# Side-chain edits in a minibinder against a LuxR family response regulator

Target, a LuxR family DNA-binding response regulator: MDTEREPVRVVIVDDDQLVRMALRLVIEGEPDLTVVAEAADGDAAITVVDEQRPDVVLMDVRMPGRDGLSATRELLTRPAPPRVLMLTTFDSDDLVLGSLRAGAHGFVLKDTQPPRILDAVRTVADGNPVLSPAATARVIAAATGPQSSHARNSSREAARKQLSTLTERERETARAIADGLGNPEIAKRLHISVATVKAHVGSLFAKLALENRVQIALLVRDAEE

Starting binder, 63 residues: MSPAERRALRYLQRIYRALQREFDKFQRRRRERGGLGDPALQAKAAYIERPLRYLLEEAAALQ

The predicted pose of the binder on its target:
């Protein structure tokens, strides 16, 4: 294992100076992470990301001016784009679904404890998606609101076909993800190790050609209604 | 503690103190303007306190 790796380079984007200072404190406390720039809005975020070429962008969803969703869409059109980790409250923020559709690598709730934020940054930097179980459940609830019955029927048929390619254990894992469970809770529910759950989740990404847990959860929901 | 580790610690202490000062200003404004009962301001206060508490606990574990 190479211990001389360059630190993960992070840009913090949030319109609240106090929030940015708090995030900087948490990140700079870790030798493997560093903050290379901050921005107070989406336009400034695009500028500093183009200049700094960070590994990870911590992106607030709601900001005056260009919001985090619009900025994320723009950043992800870059060749070799940064990975984007959204910050969200979930209590009133239906923009989260748009972030997933735009390709954000994950979410953390603003009330998330510092070690969890740090783990999320590292996970996203490694190319893996992040979504807390609570965030998964809330996004699925928002995504399954009233929709045209014709469009829903087509999505249901396609989703059921995809899910039919899974083993029973993989399907149980996918349904637990849709219920908002994290890997430890899935391991407990299914009476298997966390390592085995991680293997099933990896298989789900590969077999379903999906990039994150929220997409798995949406697929399961589509197949049900 | 190595000289590099001492420099990093001093930098973190500077950031910590700056955050504490700005947080104290925010809390004073809440008290003066009746914001103590506002759930959104309460949530923001908790969000800022977590990093401060976390770093104090990390510092205690090292020393």
């Amino acid at each position: 294992m190479d211990t001389e790796r360059e630190p993960v380079r992070v840009v913090i984007v949030d319109d609240d100076q106090l929030v940015r200072m708090a995030l900087r404190l948490v990140i700079e406390g870790e030798p493997d992470l560093t903050v290379v720039a901050e921005a107070a809005d989406g336009d400034a975020a695009i500028t500093v990301v183009d200049e700094q070429r960070p590994d990870v962008v911590l992106m607030d969803v709601r900001m005056p001016g260009r919001d985090g969703l619009s900025a994320t869409r723009e950043l992800l059109t870059r060749p070799a784009p940064p990975r984007v980790l959204m910050l969200t409250t979930f209590d009133s923020d239906d923009l989260v679904l748009g972030s997933l559709r735009a390709g954000a690598h994950g979410f953390v709730l603003k009330d998330t404890q510092p070690p969890r934020i740090l783990d999320a940054v590292r996970t996203v930097a490694d190319g893996n998606p992040v979504l807390s179980p609570a965030a998964t459940a809330r996004v699925i609830a928002a995504a399954t609101g009233p929709q045209s019955s014709h469009a829903r029927n087509s999505s249901r048929e396609a989703a059921r076909k995809q899910l039919s390619t899974l083993t029973e254990r993989e399907r149980e894992t996918a349904r637990a993800i849709a219920d908002g469970l994290g890997n430890p809770e899935i391991a407990k529910r299914l009476h298997i190790s966390v390592a085995t759950v991680k293997a099933h989740v990896g298989s789900l990404f590969a077999k379903l050609a999906l990039e994150n847990r929220v997409q798995i959860a949406l697929l399961v929901r589509d197949a049900e209604e | 503690m190595s000289p590099a580790e001492r420099r990093a610690l001093r930098y973190l202490q500077r950031i910590y103190r700056a955050l504490q000062r700005e947080f104290d200003k925010f809390q004073r404004r809440r008290r003066e303007r009746g914001g103590l009962g506002d759930p959104a301001l309460q949530a923001k206060a908790a969000y800022i306190e977590r990093p401060l508490r976390y770093l104090l606990e990390e510092a205690a574990a090292l020393q």

The site centred on a target helix with a hydrophobic face: Leu18, Val19, Met21, Ala22, Leu23, Leu25 and Val26. Target Pro114, Pro115 and Leu118 extended this surface, and the charged Asp16, Arg24, Glu28, Glu30 and Lys110 bordered it. The binder met the site with two helices.

All structures and changes in binding described here came from prediction rather than measurement. Each variant carried edits to the binder and was compared with the reference, the best design up to that point.

## 1. Leu19Glu and Phe23Ile

The predicted binding call for Leu19Glu with Phe23Ile was a large loss. On the binder's first helix, Leu19 had nestled among target Leu18, Met21, Ala22 and Leu25, while Phe23 only grazed target Leu18. The variant could not be placed reliably. Burying a charge was the likely cost, although the edits were not separated.

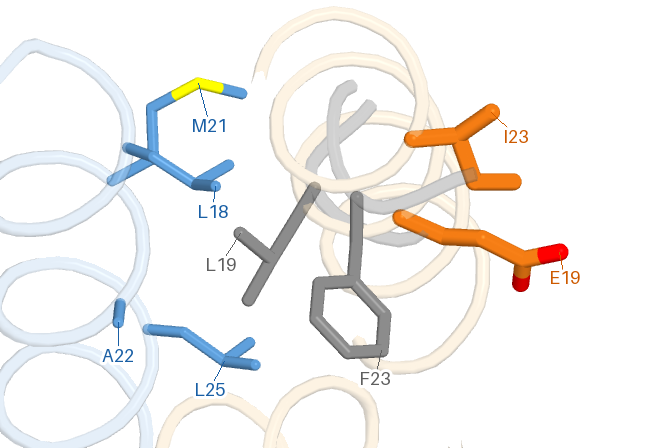
Leu19Glu and Phe23Ile overlaid on the reference pose, with old side chains gray, new ones orange, and target Leu18, Met21, Ala22 and Leu25 blue. In every panel, a dashed line is a polar contact in that particular model; a bond that most other predictions lack is treated as absent in the text.

## 2. Pro51Thr and Leu55Tyr

For Pro51Thr with Leu55Tyr, the computed call was worse. On the binder's second helix, Pro51 had rested against target Ala22 and Val26, and Leu55 against target Leu25. The new arrangement was uncertain. Threonine's polarity or tyrosine's bulk may have suited this nonpolar surface poorly.

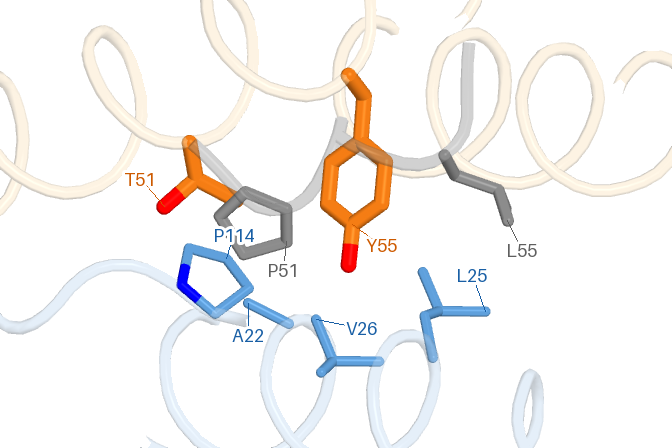
Pro51Thr and Leu55Tyr beside target Ala22, Leu25, Val26 and Pro114.

## 3. Leu19Asn

With Leu19Asn, modelled binding suffered badly. No dependable complex emerged, even though binder Phe23 was retained. Asparagine is neutral and close to leucine in size, which suggested that the patch around target Met21 and Ala22 disfavored polar groups at this position, charged or not.

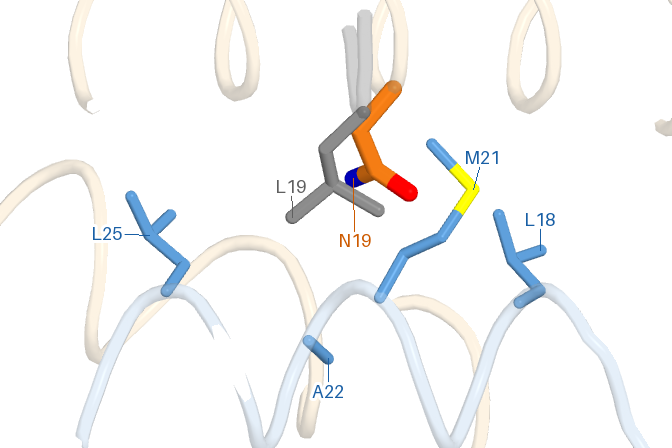
Leu19Asn overlaid on the reference pose, near target Leu18, Met21, Ala22 and Leu25.

## 4. Leu12His

Versus the reference, Leu12His was predicted to be a much weaker binder. Binder Leu12 had lain over target Glu28 and Gly29 at the end of the central helix. The variant's placement was unresolved, but a rigid, polar ring may have fitted there less well than leucine.

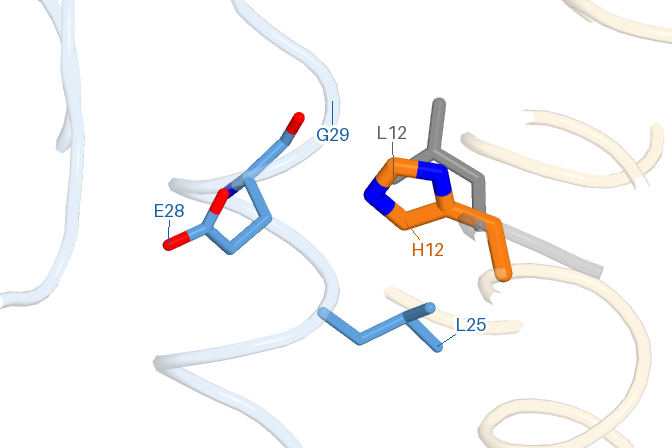
Leu12His beside target Leu25, Glu28 and Gly29.

## 5. Tyr54Glu

The computed call for Tyr54Glu was a large loss. The binder's tyrosine had covered target Pro114, Pro115 and Leu118, and no trustworthy pose was found without it. Aromatic rings stack well against prolines, an interaction that a charged glutamate presumably could not replace.

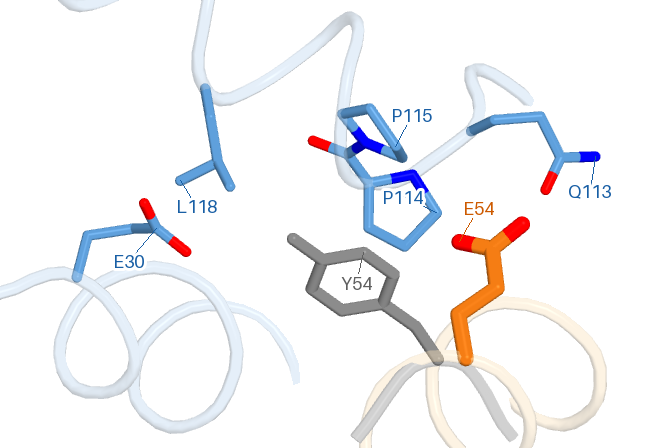
Tyr54Glu overlaid on the reference pose, near target Glu30, Pro114, Pro115 and Leu118.

## 6. Tyr47His

Tyr47His drew a prediction of far worse binding. Binder Tyr47 had leaned on target Val19 and Lys110, and histidine's contacts could not be established. Its smaller, more polar ring probably offered less to the valine and to the lysine's hydrocarbon stem.

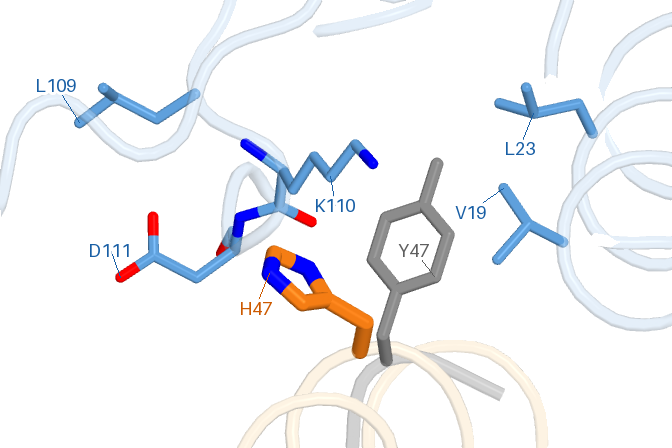
Tyr47His overlaid on the reference pose, near target Val19, Leu23 and Lys110.

## 7. Ile48Leu and Tyr54Ile

With Ile48Leu and Tyr54Ile, predicted binding fell steeply. Binder Ile48 had touched target Leu18 and Val19, while Tyr54 covered the target's proline patch. The variant had no reliable pose. Both replacements were hydrophobic, so shape seemed to matter too, but neither edit could be blamed alone.

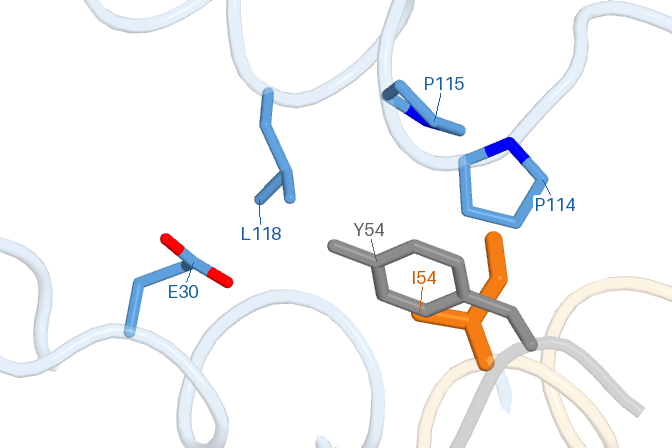
Tyr54Ile overlaid on the reference pose, near target Glu30, Pro114, Pro115 and Leu118.

## 8. Lys44Arg

Against the reference, Lys44Arg was expected to bind far more weakly. Binder Lys44 had formed a salt bridge with target Asp16 and lain along target Leu18. Arginine kept the charge, yet the complex became uncertain, perhaps because its broader tip fitted poorly.

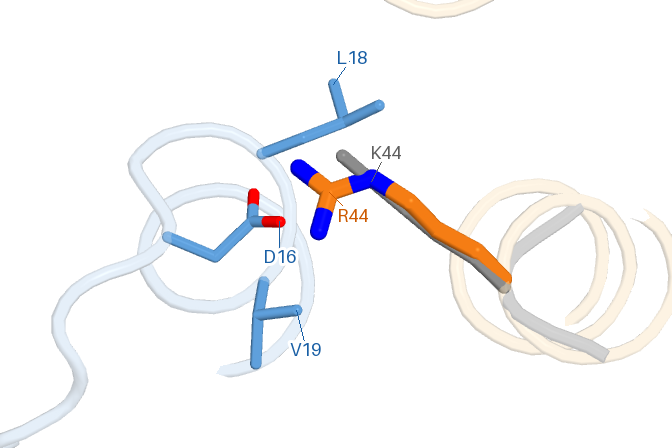
Lys44Arg overlaid on the reference pose, near target Asp16, Leu18 and Val19.

## 9. Tyr47Phe and Pro51His

The predicted call for Tyr47Phe with Pro51His was a gain. Binder Phe47 kept target Val19 and Lys110 and added Leu23, while binder His51 kept target Ala22 and Val26 and added Leu23 and Pro114. Nearby, binder Tyr54 and Leu55 reached target Val26, and binder Arg50 hydrogen-bonded to the backbone of target Lys110.

In exchange, binder Tyr11 lost its hydrogen bond to target Arg24, and binder Leu12 left target Glu28 and Gly29. Fuller packing by the second helix plausibly outweighed these losses, though neither edit was isolated. Both were carried forward in the new reference.

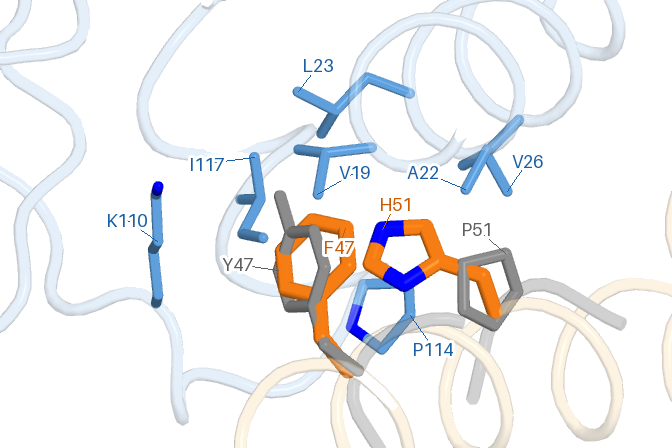
Tyr47Phe and Pro51His among target Val19, Ala22, Leu23, Val26, Lys110 and Pro114.

## 10. Arg50Ala

For Arg50Ala, the computed call was better. Binder Arg50 had contacted target Asp111, Gln113 and Pro114, besides making its backbone hydrogen bond. Alanine retained only Pro114, and binder His51 lost target Leu23. The contacts did not explain the gain, though holding a flexible arginine in place may have cost more than it returned. The edit was kept.

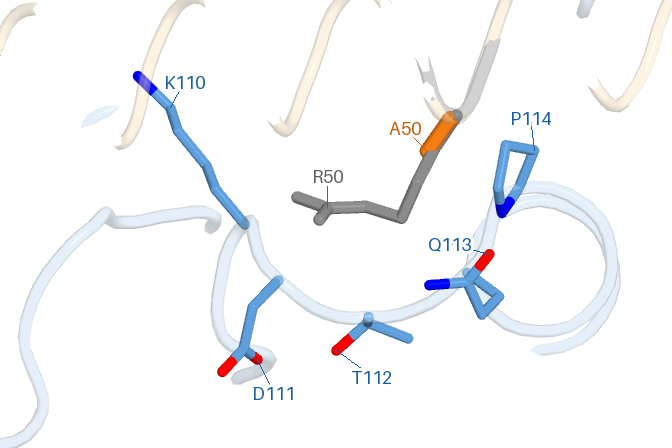
Arg50Ala beside target Lys110, Asp111, Gln113 and Pro114.

## 11. Lys44Arg

With Lys44Arg on the updated reference, modelled binding again suffered heavily. The binder's lysine had still paired with target Asp16 and touched Leu18, and arginine again left the pose unresolved. The same result in two backgrounds suggested a need for lysine's geometry.

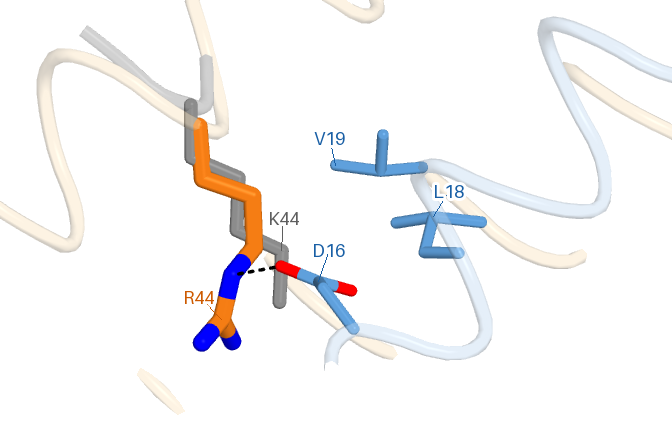
Lys44Arg beside target Asp16, Leu18 and Val19.

## 12. Glu22Ser

Versus the reference, Glu22Ser was predicted to be much the weaker binder. Binder Glu22 had pressed against target Met21, whereas serine only brushed Met21 and Leu18. Glutamate had made no salt bridge to the target, so its value may have lain in its reach, or in favoring a helix more than serine does.

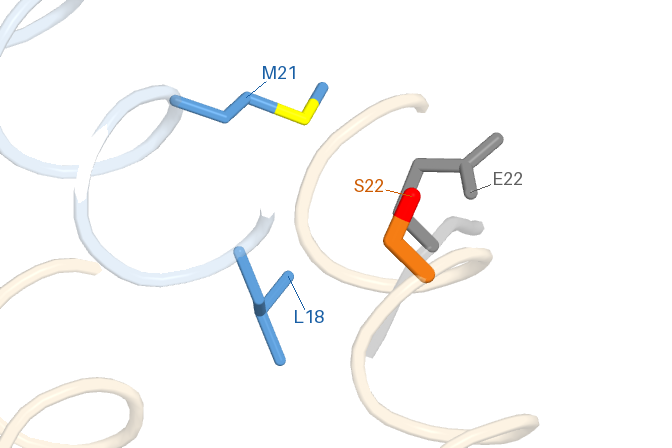
Glu22Ser beside target Leu18 and Met21.

## 13. Ala8Arg

The modelled binding call for Ala8Arg was a gain. Binder Ala8 had made no lasting contact. Arginine formed a salt bridge with target Glu30 and a hydrogen bond to the backbone of target Gly29, which binder Tyr11 now also touched. The long, positive side chain apparently secured the site's acidic edge, and it joined the reference.

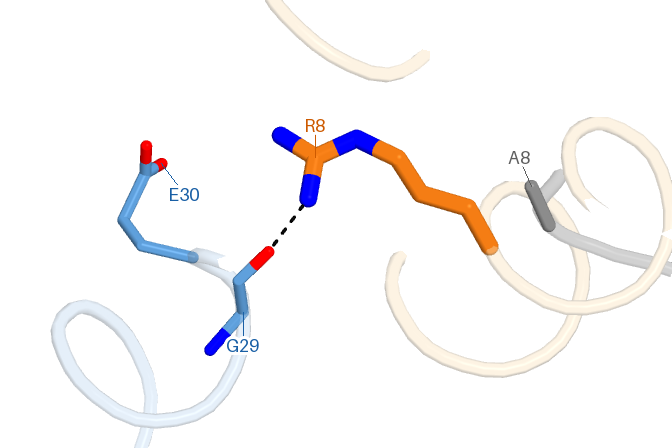
Ala8Arg beside target Gly29 and Glu30.

## 14. Phe47Val

For Phe47Val, the prediction was far worse. Valine kept target Lys110 and picked up Asp111 but lost Val19 and Leu23. Although binder Ile48 gained target Val19, binder Leu19, Ala50 and Tyr54 lost target Met21, Pro114 and Leu118, respectively. Together with Tyr47His, this pointed to a need for a large, mostly nonpolar ring.

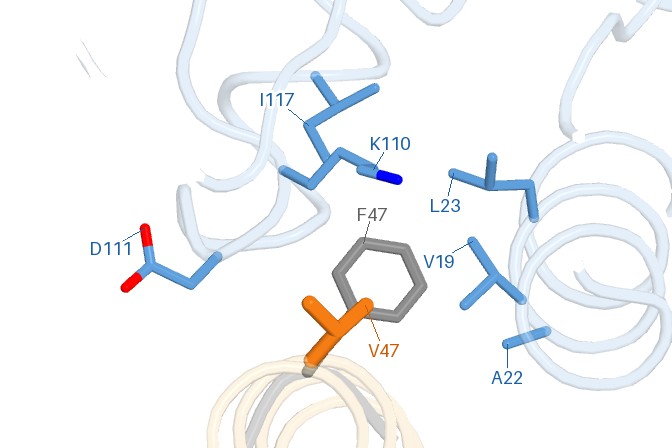
Phe47Val among target Val19, Leu23, Lys110 and Asp111.

## 15. Ile15Ala

With Ile15Ala, predicted binding improved. Alanine preserved isoleucine's contact with target Leu25, and binder Tyr11 now settled against that leucine too. The smaller residue may have made room for the tyrosine or stabilized the binder's helix. The edit was carried forward.

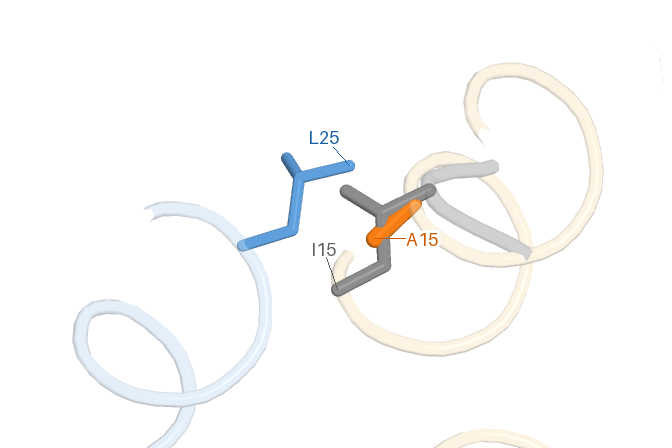
Ile15Ala beside target Leu25.

## 16. Phe26Val

Compared with the reference, Phe26Val was expected to bind about equally well. Both side chains reached target Leu18. Binder Phe23 gained contact with that leucine as binder Lys44 lost it, and binder His51 slipped off target Leu23. These shifts may have offset one another, and the reference kept Phe26.

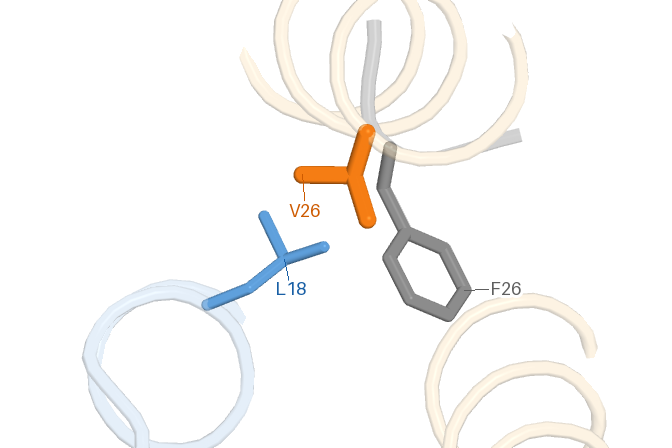
Phe26Val beside target Leu18.

## The best design and what the target wants

The best design was variant 15, carrying Ala8Arg, Ile15Ala, Tyr47Phe, Arg50Ala and Pro51His. It was predicted to bind far better than the start, and its interface was modelled with confidence.

Final sequence: MSPAERRRLRYLQRAYRALQREFDKFQRRRRERGGLGDPALQAKAAFIEAHLRYLLEEAAALQ

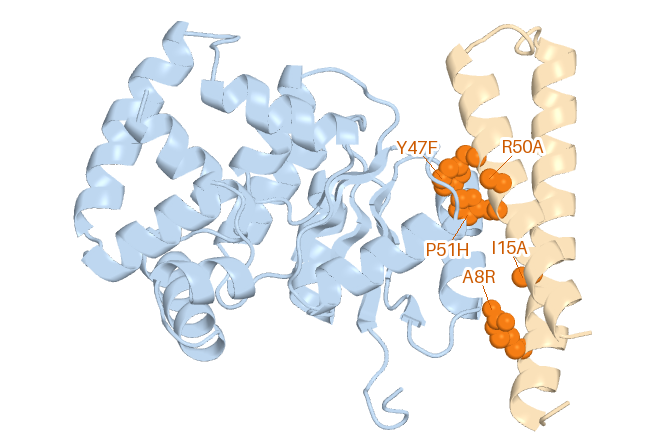
The final complex, with the target pale blue, the binder pale orange and side chains that differ from the start as orange spheres.

The predictions favored a hydrophobic centre on the binder: leucine at 19 against target Met21 and Ala22, phenylalanine at 47 against target Val19, Leu23 and Lys110, and tyrosine at 54 over target Pro114, Pro115 and Leu118. Binder His51, tested only alongside Phe47, linked the target's central helix to Pro114.

Around that centre, they favored binder Lys44 and Arg8 opposite target Asp16 and Glu30, and binder Glu22 against target Met21. Alanine was preferred at binder positions 15 and 50, while position 26 accepted phenylalanine or valine.

They argued against polar replacements for binder Leu12 or Leu19, a smaller side chain at 47 or 22, loss of the ring at 54, and arginine at 44, however conservative that swap might look.